# Reading a minibinder's interface with a polyketide cyclase

The surface this binder covers on its target, a polyketide cyclase from Pseudomonadota, combines proline-containing loops with a helix that carries both nonpolar and positively charged side chains. The binder, a 76-residue miniprotein, meets it with two helices. Every structure and every effect described here is computed, not measured.

Target sequence: MPEVSVTTEFKAPAATVWAAVGDFCGIGKWLPGIQRVEAENEGKRRRVVLPDGKAVVEDEVSRDEAAMSLSYRVVEGPMPFTGYVSTISVRPEASGCSVHWVGKFTPIGPEEKVARLVKGIYGSAMAGLKNYLGES

Starting binder: GPDDLTPAQKKFVKQIIAFLTAPLRKLKRMLKRAEEKGDKEAARAIRQEIIDVKDILTVIFKKYTDDYEGYKKAMA

Predicted structure:
């Protein structure tokens, strides 16, 4: 079972980055390449609508505000994997912070290449977050 | 194989194929632009993305479908 992780450094304070990342249903403010995000289940489910109208539906599984961490799973959507669970967290650093994004899943297709695809998605999302925060 | 899939699983496989096929055209355009600019590092990264997507599609088409014409179209 592959585990994928990406760590991205930011100049902004951890609280600033967590305000964006920790807003589960507000991901559309910074995630590029999506049409919209619809909040469901009192904000614990996000429906990420893709440009073609298909959706990736994700449930928040847990949250720790003090640790600036949340975990979520994909419950529906046309992704080349199953059993996807992920944690995204923000850690203060000496000058700024870092975002740690970890995913575990069962790939549909070659494990190494599906893992690289997921890692690429994380990298693209972090680039979008940097643009949103004015760090590009 | 394809004969072992339920109707719901077949629909799911078609959705995955569409999800992976859609970005290939954009990636190919991005690759052409990177090559025209002489940006070798970007071109190399984009080529690897295209290869990975095509390899995933190849496994999915071969293991979960018998749609060879759809496969040829996706790889074009």
């Amino acid at each position: 079972m592959p585990e994928v992780s990406v760590t991205t450094e930011f100049k902004a304070p951890a609280a600033t980055v967590w305000a964006a990342v920790g807003d589960f249903c507000g991901i559309g403010k910074w995630l590029p390449g999506i049409q919209r995000v619809e909040a469901e289940n009192e904000g614990k489910r996000r429906r990420v609508v893709l440009p073609d109208g298909k959706a990736v539906v994700e449930d928040e599984v847990s949250r720790d505000e003090a640790a600036m961490s949340l975990s979520y799973r994909v419950v529906e959507g046309p992704m080349p994997f199953t059993g996807y669970v992920s944690t995204i967290s923000v850690r203060p650093e000496a000058s700024g912070c870092s975002v740690h994004w970890v995913g575990k899943f069962t790939p549909i297709g070659p494990e190494e290449k599906v893992a690289r695809l997921v890692k690429g998605i994380y990298g693209s999302a972090m680039a979008g977050l940097k643009n949103y925060l004015g760090e590009s | 194989g394809p004969d072992d899939l339920t109707p719901a699983q077949k629909k799911f496989v078609k959705q995955i194929i569409a999800f992976l096929t859609a970005p290939l055209r954009k990636l190919k355009r991005m690759l052409k632009r990177a090559e025209e600019k002489g940006d070798k590092e970007a071109a190399r990264a984009i080529r690897q993305e295209i290869i990975d997507v095509k390899d995933i599609l190849t496994v999915i088409f071969k293991k979960y479908t018998d749609d060879y014409e759809g496969y040829k179209k996706a790889m074009a």

Binder helix 1 lies mainly against the target loop containing P78, M79 and P80, while helix 2 follows the target from I108 to L117. Each candidate is made from and compared with the incumbent, the best design so far, which is initially the starting binder.

## The contact faces of both helices

With F12->V + D52->Q, the predicted interaction weakens. In the incumbent, binder F12 rests on target I108, and binder D52 forms salt bridges with target K113 and R116. The candidate has a smaller nonpolar side chain and less negative charge, and it cannot be placed reliably on the target. Either change could be responsible.

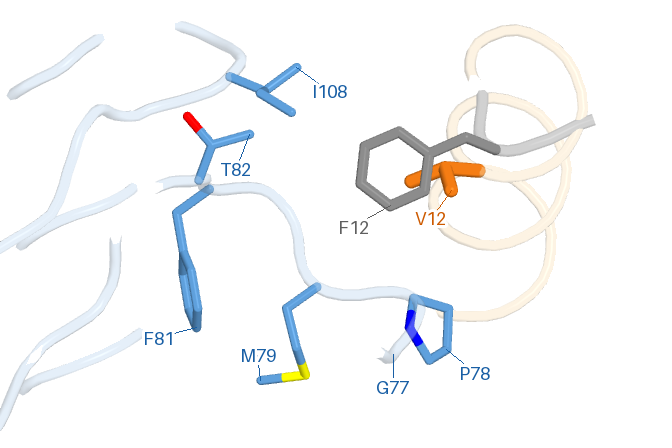
F12->V is overlaid on the earlier pose near target P78, M79 and I108, with the old side chain gray, the new one orange and target residues blue. These views use one predicted model apiece and draw its polar contacts as dashes; the text counts only contacts that most of the models share.

Computationally, the candidate carrying F19->M binds less well than the incumbent. The F19 ring, on helix 1, nestles against target L50, P78, M79 and P80, whereas the methionine version has no dependable bound structure. Aromatic rings often stack well against proline, so a flexible chain may be a poor substitute despite being nonpolar.

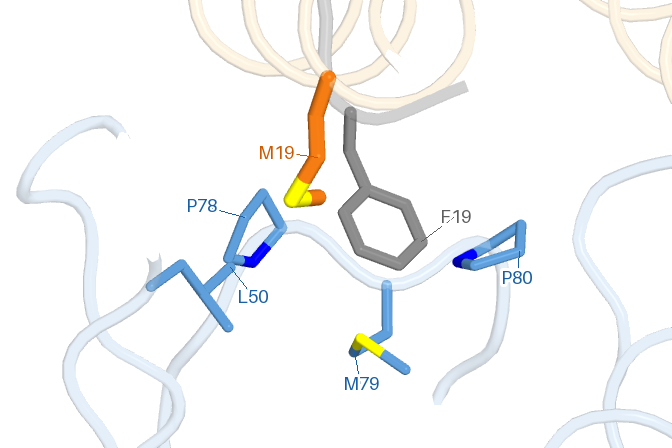
F19->M is overlaid on the earlier pose beside target L50, P78, M79 and P80.

I56->E makes a poorer predicted binder. From helix 2, I56 fits among target P110, K113, V114 and L117; with glutamate, the binder's placement becomes uncertain. Despite the nearby lysine, this patch is largely hydrocarbon, and burying a charge there is probably costly.

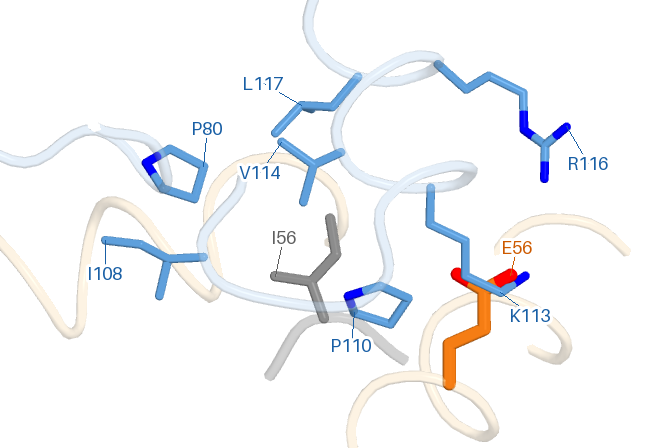
I56->E is overlaid on the earlier pose among target P110, K113, V114 and L117.

D52->M seems to disfavor complex formation in the prediction. Methionine cannot reproduce the aspartate's salt bridges to target K113 and R116, and no convincing arrangement emerges. This lone change suggests that the negative charge matters.

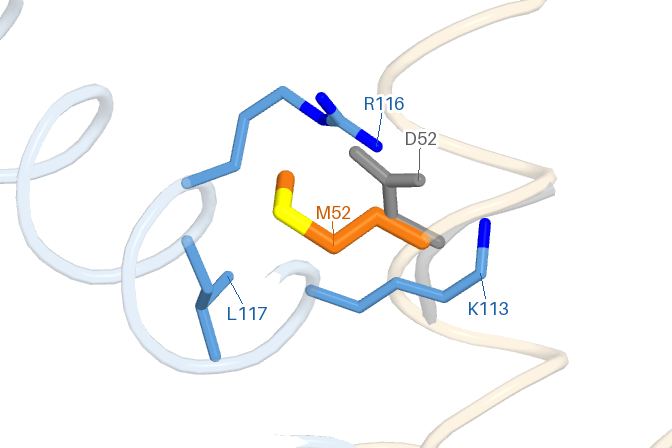
D52->M is overlaid on the earlier pose near target K113, R116 and L117.

The Q15->V + D52->P pair seems to hurt predicted binding. Binder Q15 originally leans on target K54, but the new contacts are unresolved. Proline removes the charge at binder position 52 and may also distort helix 2, although its effect cannot be separated from the valine's.

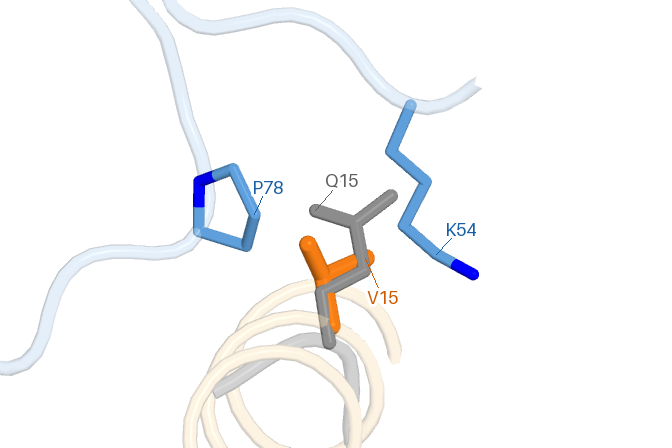
Q15->V is overlaid on the earlier pose near target K54 and P78.

Once I56->V + I60->S is introduced, the modelled interaction weakens. Binder I56 occupies the nonpolar patch around target V114, and binder I60 touches target I108. Both replacements are shorter and serine is polar, so helix 2 plausibly loses hydrophobic coverage, though there is no trustworthy structure to confirm it.

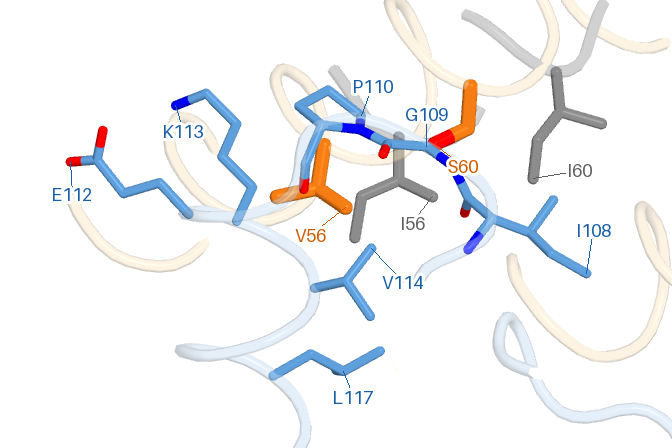
I56->V + I60->S is overlaid on the earlier pose near target I108, P110, V114 and L117.

The candidate carrying D52->M + D55->F is computed to bind less favorably than the incumbent. Binder D55 normally joins D52 in pairing with target K113, so neither acid remains to answer that lysine. This may explain why the candidate finds no clear seat on the target.

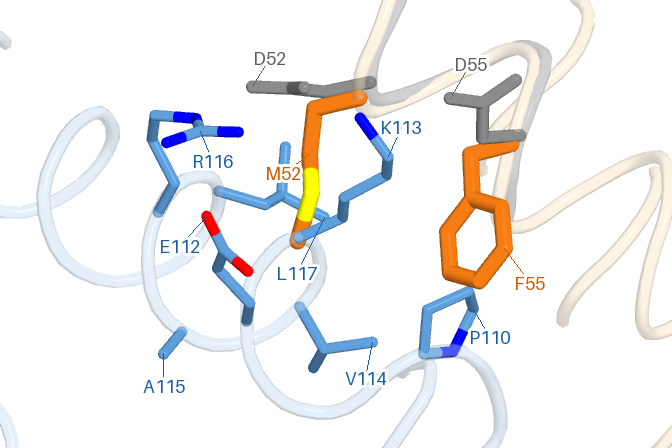
D52->M + D55->F is overlaid on the earlier pose near target P110, K113 and R116.

D55->Q yields a poorer binder in the prediction. Glutamine is polar but neutral and cannot keep the salt bridge to target K113. What it touches instead is uncertain.

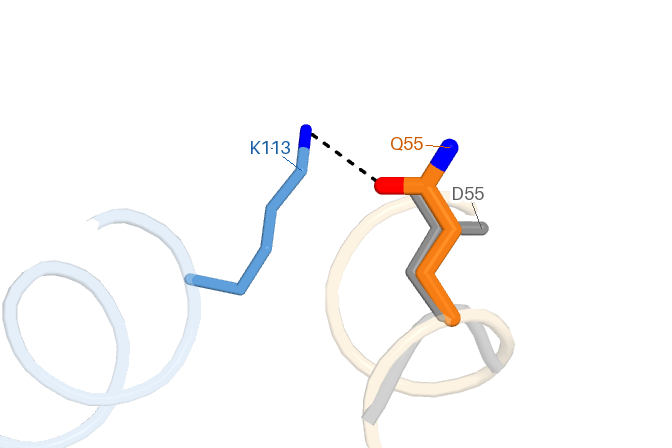
D55->Q is shown beside target K113.

L20->Y is predicted to disfavor complex formation. Binder L20, on helix 1, sits against target P80. Tyrosine may be too bulky or polar there, but the complex is too poorly defined to tell. The starting binder remains the incumbent.

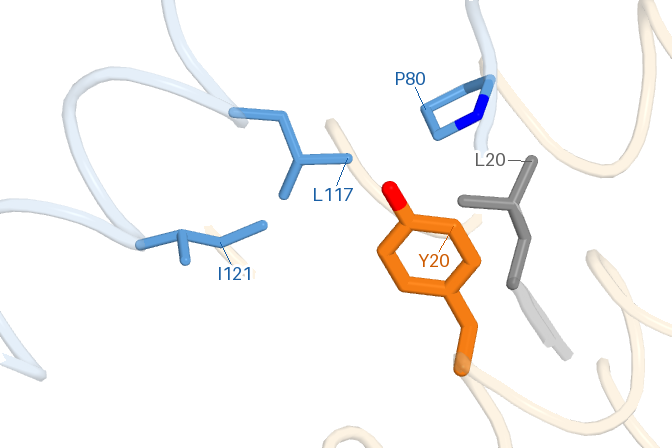
L20->Y is shown with target P80, L117 and I121.

## The edge of helix 2 and the target's loop

V53->T seems to help predicted binding. Binder V53 only grazes target L117, and threonine, similar in size but more polar, makes no lasting target contact. The contacts do not explain the gain. T53 is carried forward in the new incumbent.

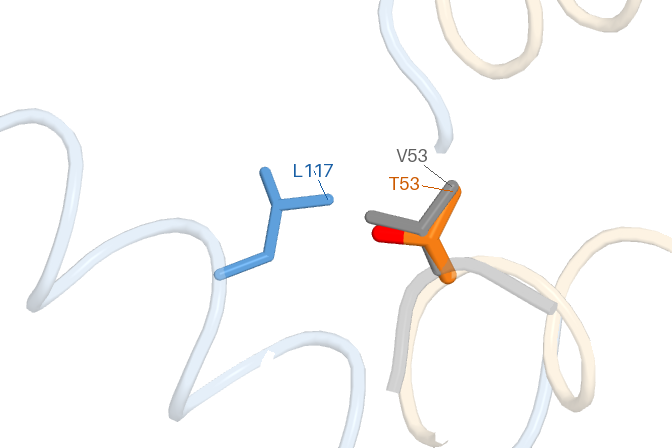
V53->T is shown near target L117.

Once E49->M is introduced, the computed interaction weakens. Neither glutamate nor methionine at this helix 2 position touches the target consistently, so the cause is unclear. The incumbent stays.

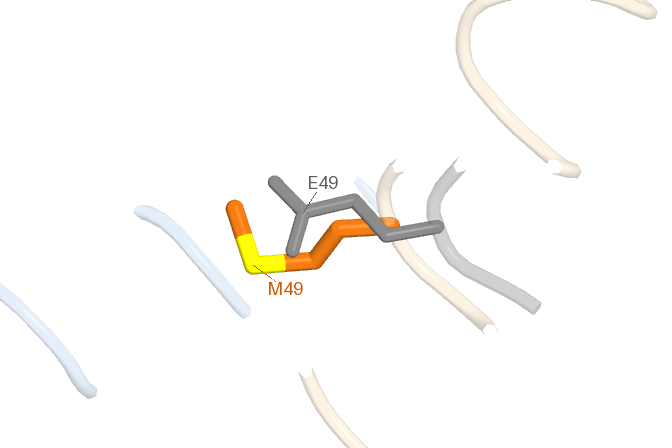
E49->M is shown with no target residue close enough to draw.

Computationally, the candidate carrying F12->R + E49->M binds far better than the incumbent. Where binder F12 rested on target I108, R12 donates hydrogen bonds to the backbone of target G77, M79 and F81. Binder M49 still has no stable partner, and binder I16 loses contact with target M79.

Because the previous candidate differs only in lacking the arginine, the gain points to R12, at least alongside M49. Loops often leave backbone carbonyls available, and arginine's long reach and multiple donors probably suit them. Both changes enter the incumbent.

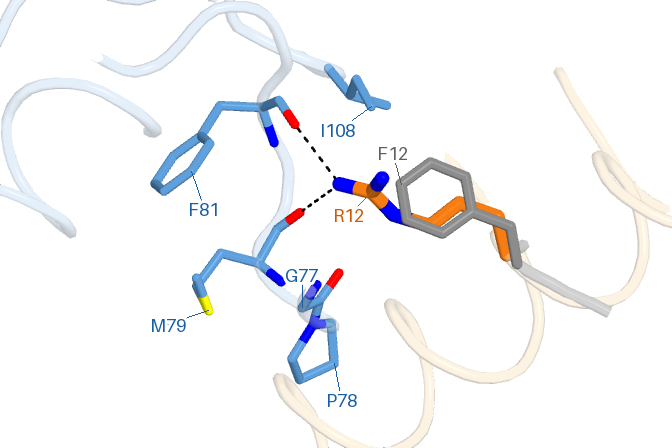
F12->R is shown with target G77, P78, M79, F81 and I108.

## Along the target's helix

On this incumbent, D55->Q makes a poorer predicted binder. The salt bridge to target K113 becomes a hydrogen bond from a neutral amide, which apparently does not repay the lost attraction.

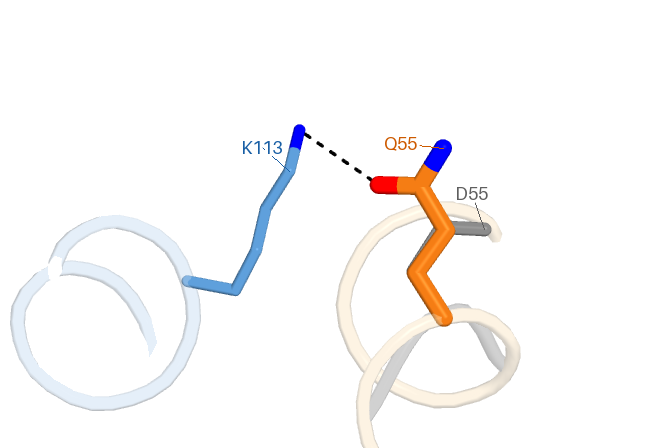
D55->Q is shown next to target K113.

D55->N is predicted to disfavor complex formation strongly. Asparagine nearly matches aspartate in shape but lacks the charge that pairs with target K113, and the binder can no longer be positioned with confidence. Matching the shape is evidently not enough.

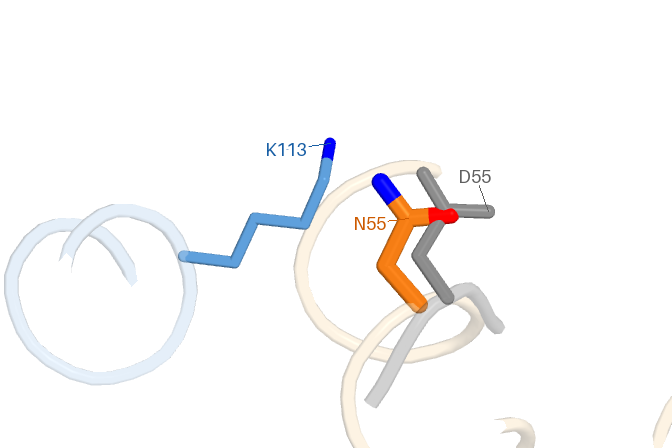
D55->N is overlaid on the earlier pose beside target K113.

D55->F seems to hurt modelled binding badly. The ring lies against target P110 and K113, and binder Q48 gains contact with target R116. However, the salt bridge from position 55 disappears, binder R12 loses its hydrogen bond to target G77, and binder I60 leaves target I108. The new packing appears insufficient to compensate, and the incumbent keeps D55.

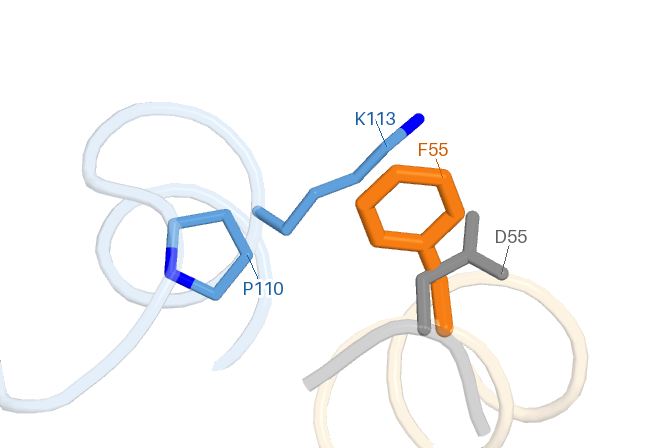
D55->F is shown with target P110 and K113.

Once P23->L is introduced, the predicted interaction strengthens. Binder P23, in helix 1, has no regular contact with the target, whereas leucine reaches target L117. Elsewhere, binder M49 now meets target L117 and G120, and binder Q48 meets target R116.

Leucine probably extends the nonpolar interface, and removing proline may also steady the helix. Binder R12 lets go of target G77, and binder I60 of target I108, so those losses alone are unlikely to explain the previous result. This candidate becomes the incumbent.

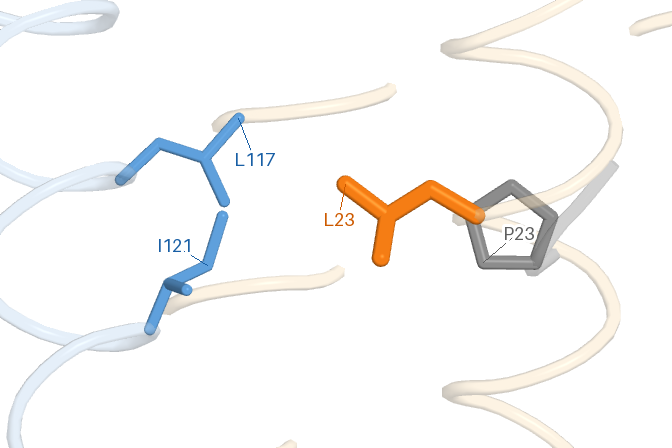
P23->L is shown with target L117 and I121.

Computationally, the candidate carrying D55->W binds comparably to the incumbent. Tryptophan lies against target P110 and K113, while the salt bridges to that lysine from binder positions 52 and 55 are lost. Its broad ring may recover enough packing to offset them. Phenylalanine was tried before L23 was present, so ring size may not be the whole difference. The incumbent is retained.

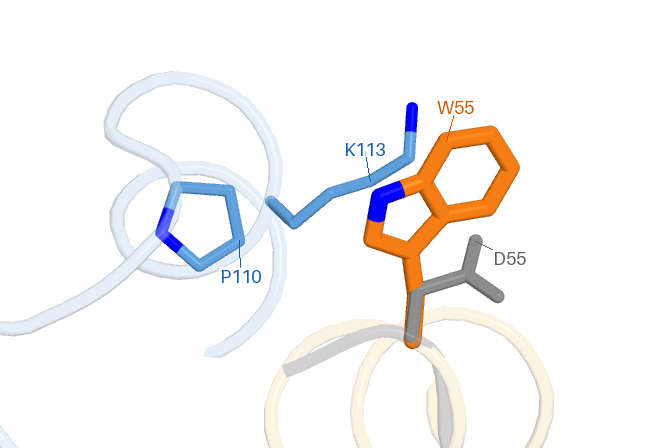
D55->W is shown with target P110 and K113.

## The whole interface

The best design overall carries F12->R + P23->L + E49->M + V53->T. It is predicted to bind far better than the starting binder, and its interface is modelled with confidence.

Final binder: GPDDLTPAQKKRVKQIIAFLTALLRKLKRMLKRAEEKGDKEAARAIRQMIIDTKDILTVIFKKYTDDYEGYKKAMA

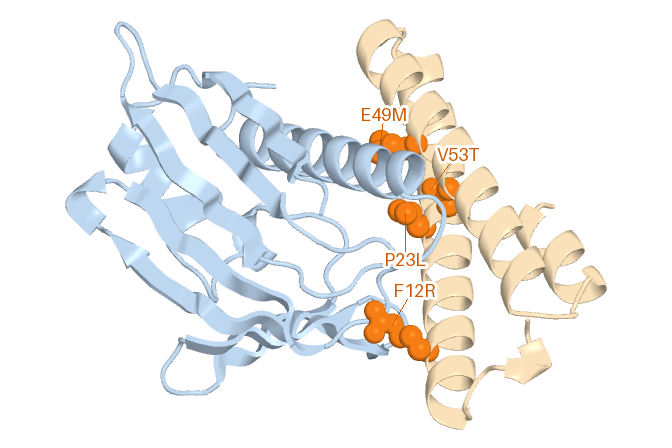
The whole final complex shows the target in pale blue, the binder in pale orange and the side chains that differ from the start as orange spheres.

At the target's loop, the predictions favor arginine at binder position 12, hydrogen bonding to the backbone of target M79 and F81. Beside it they favor nonpolar packing around target P80, from an aromatic ring at binder position 19 and aliphatic side chains at 16 and 20, although 16 was never varied.

At the target's helix, they favor leucine at binder position 23 and isoleucine at 56 against target L117, with aspartate at 52 facing target K113 and R116, and aspartate at 55 facing K113. Tryptophan is tolerated at 55 in the final design, without gain. Threonine is preferred at binder position 53 for unclear reasons, while binder M49 joins the interface only after L23 arrives and is unfavorable without the accompanying changes.

The predictions argue against proline at binder position 23, a negative charge at 56, methionine at 19, tyrosine at 20, loss of the acid at 52, and neutral amides or phenylalanine at 55.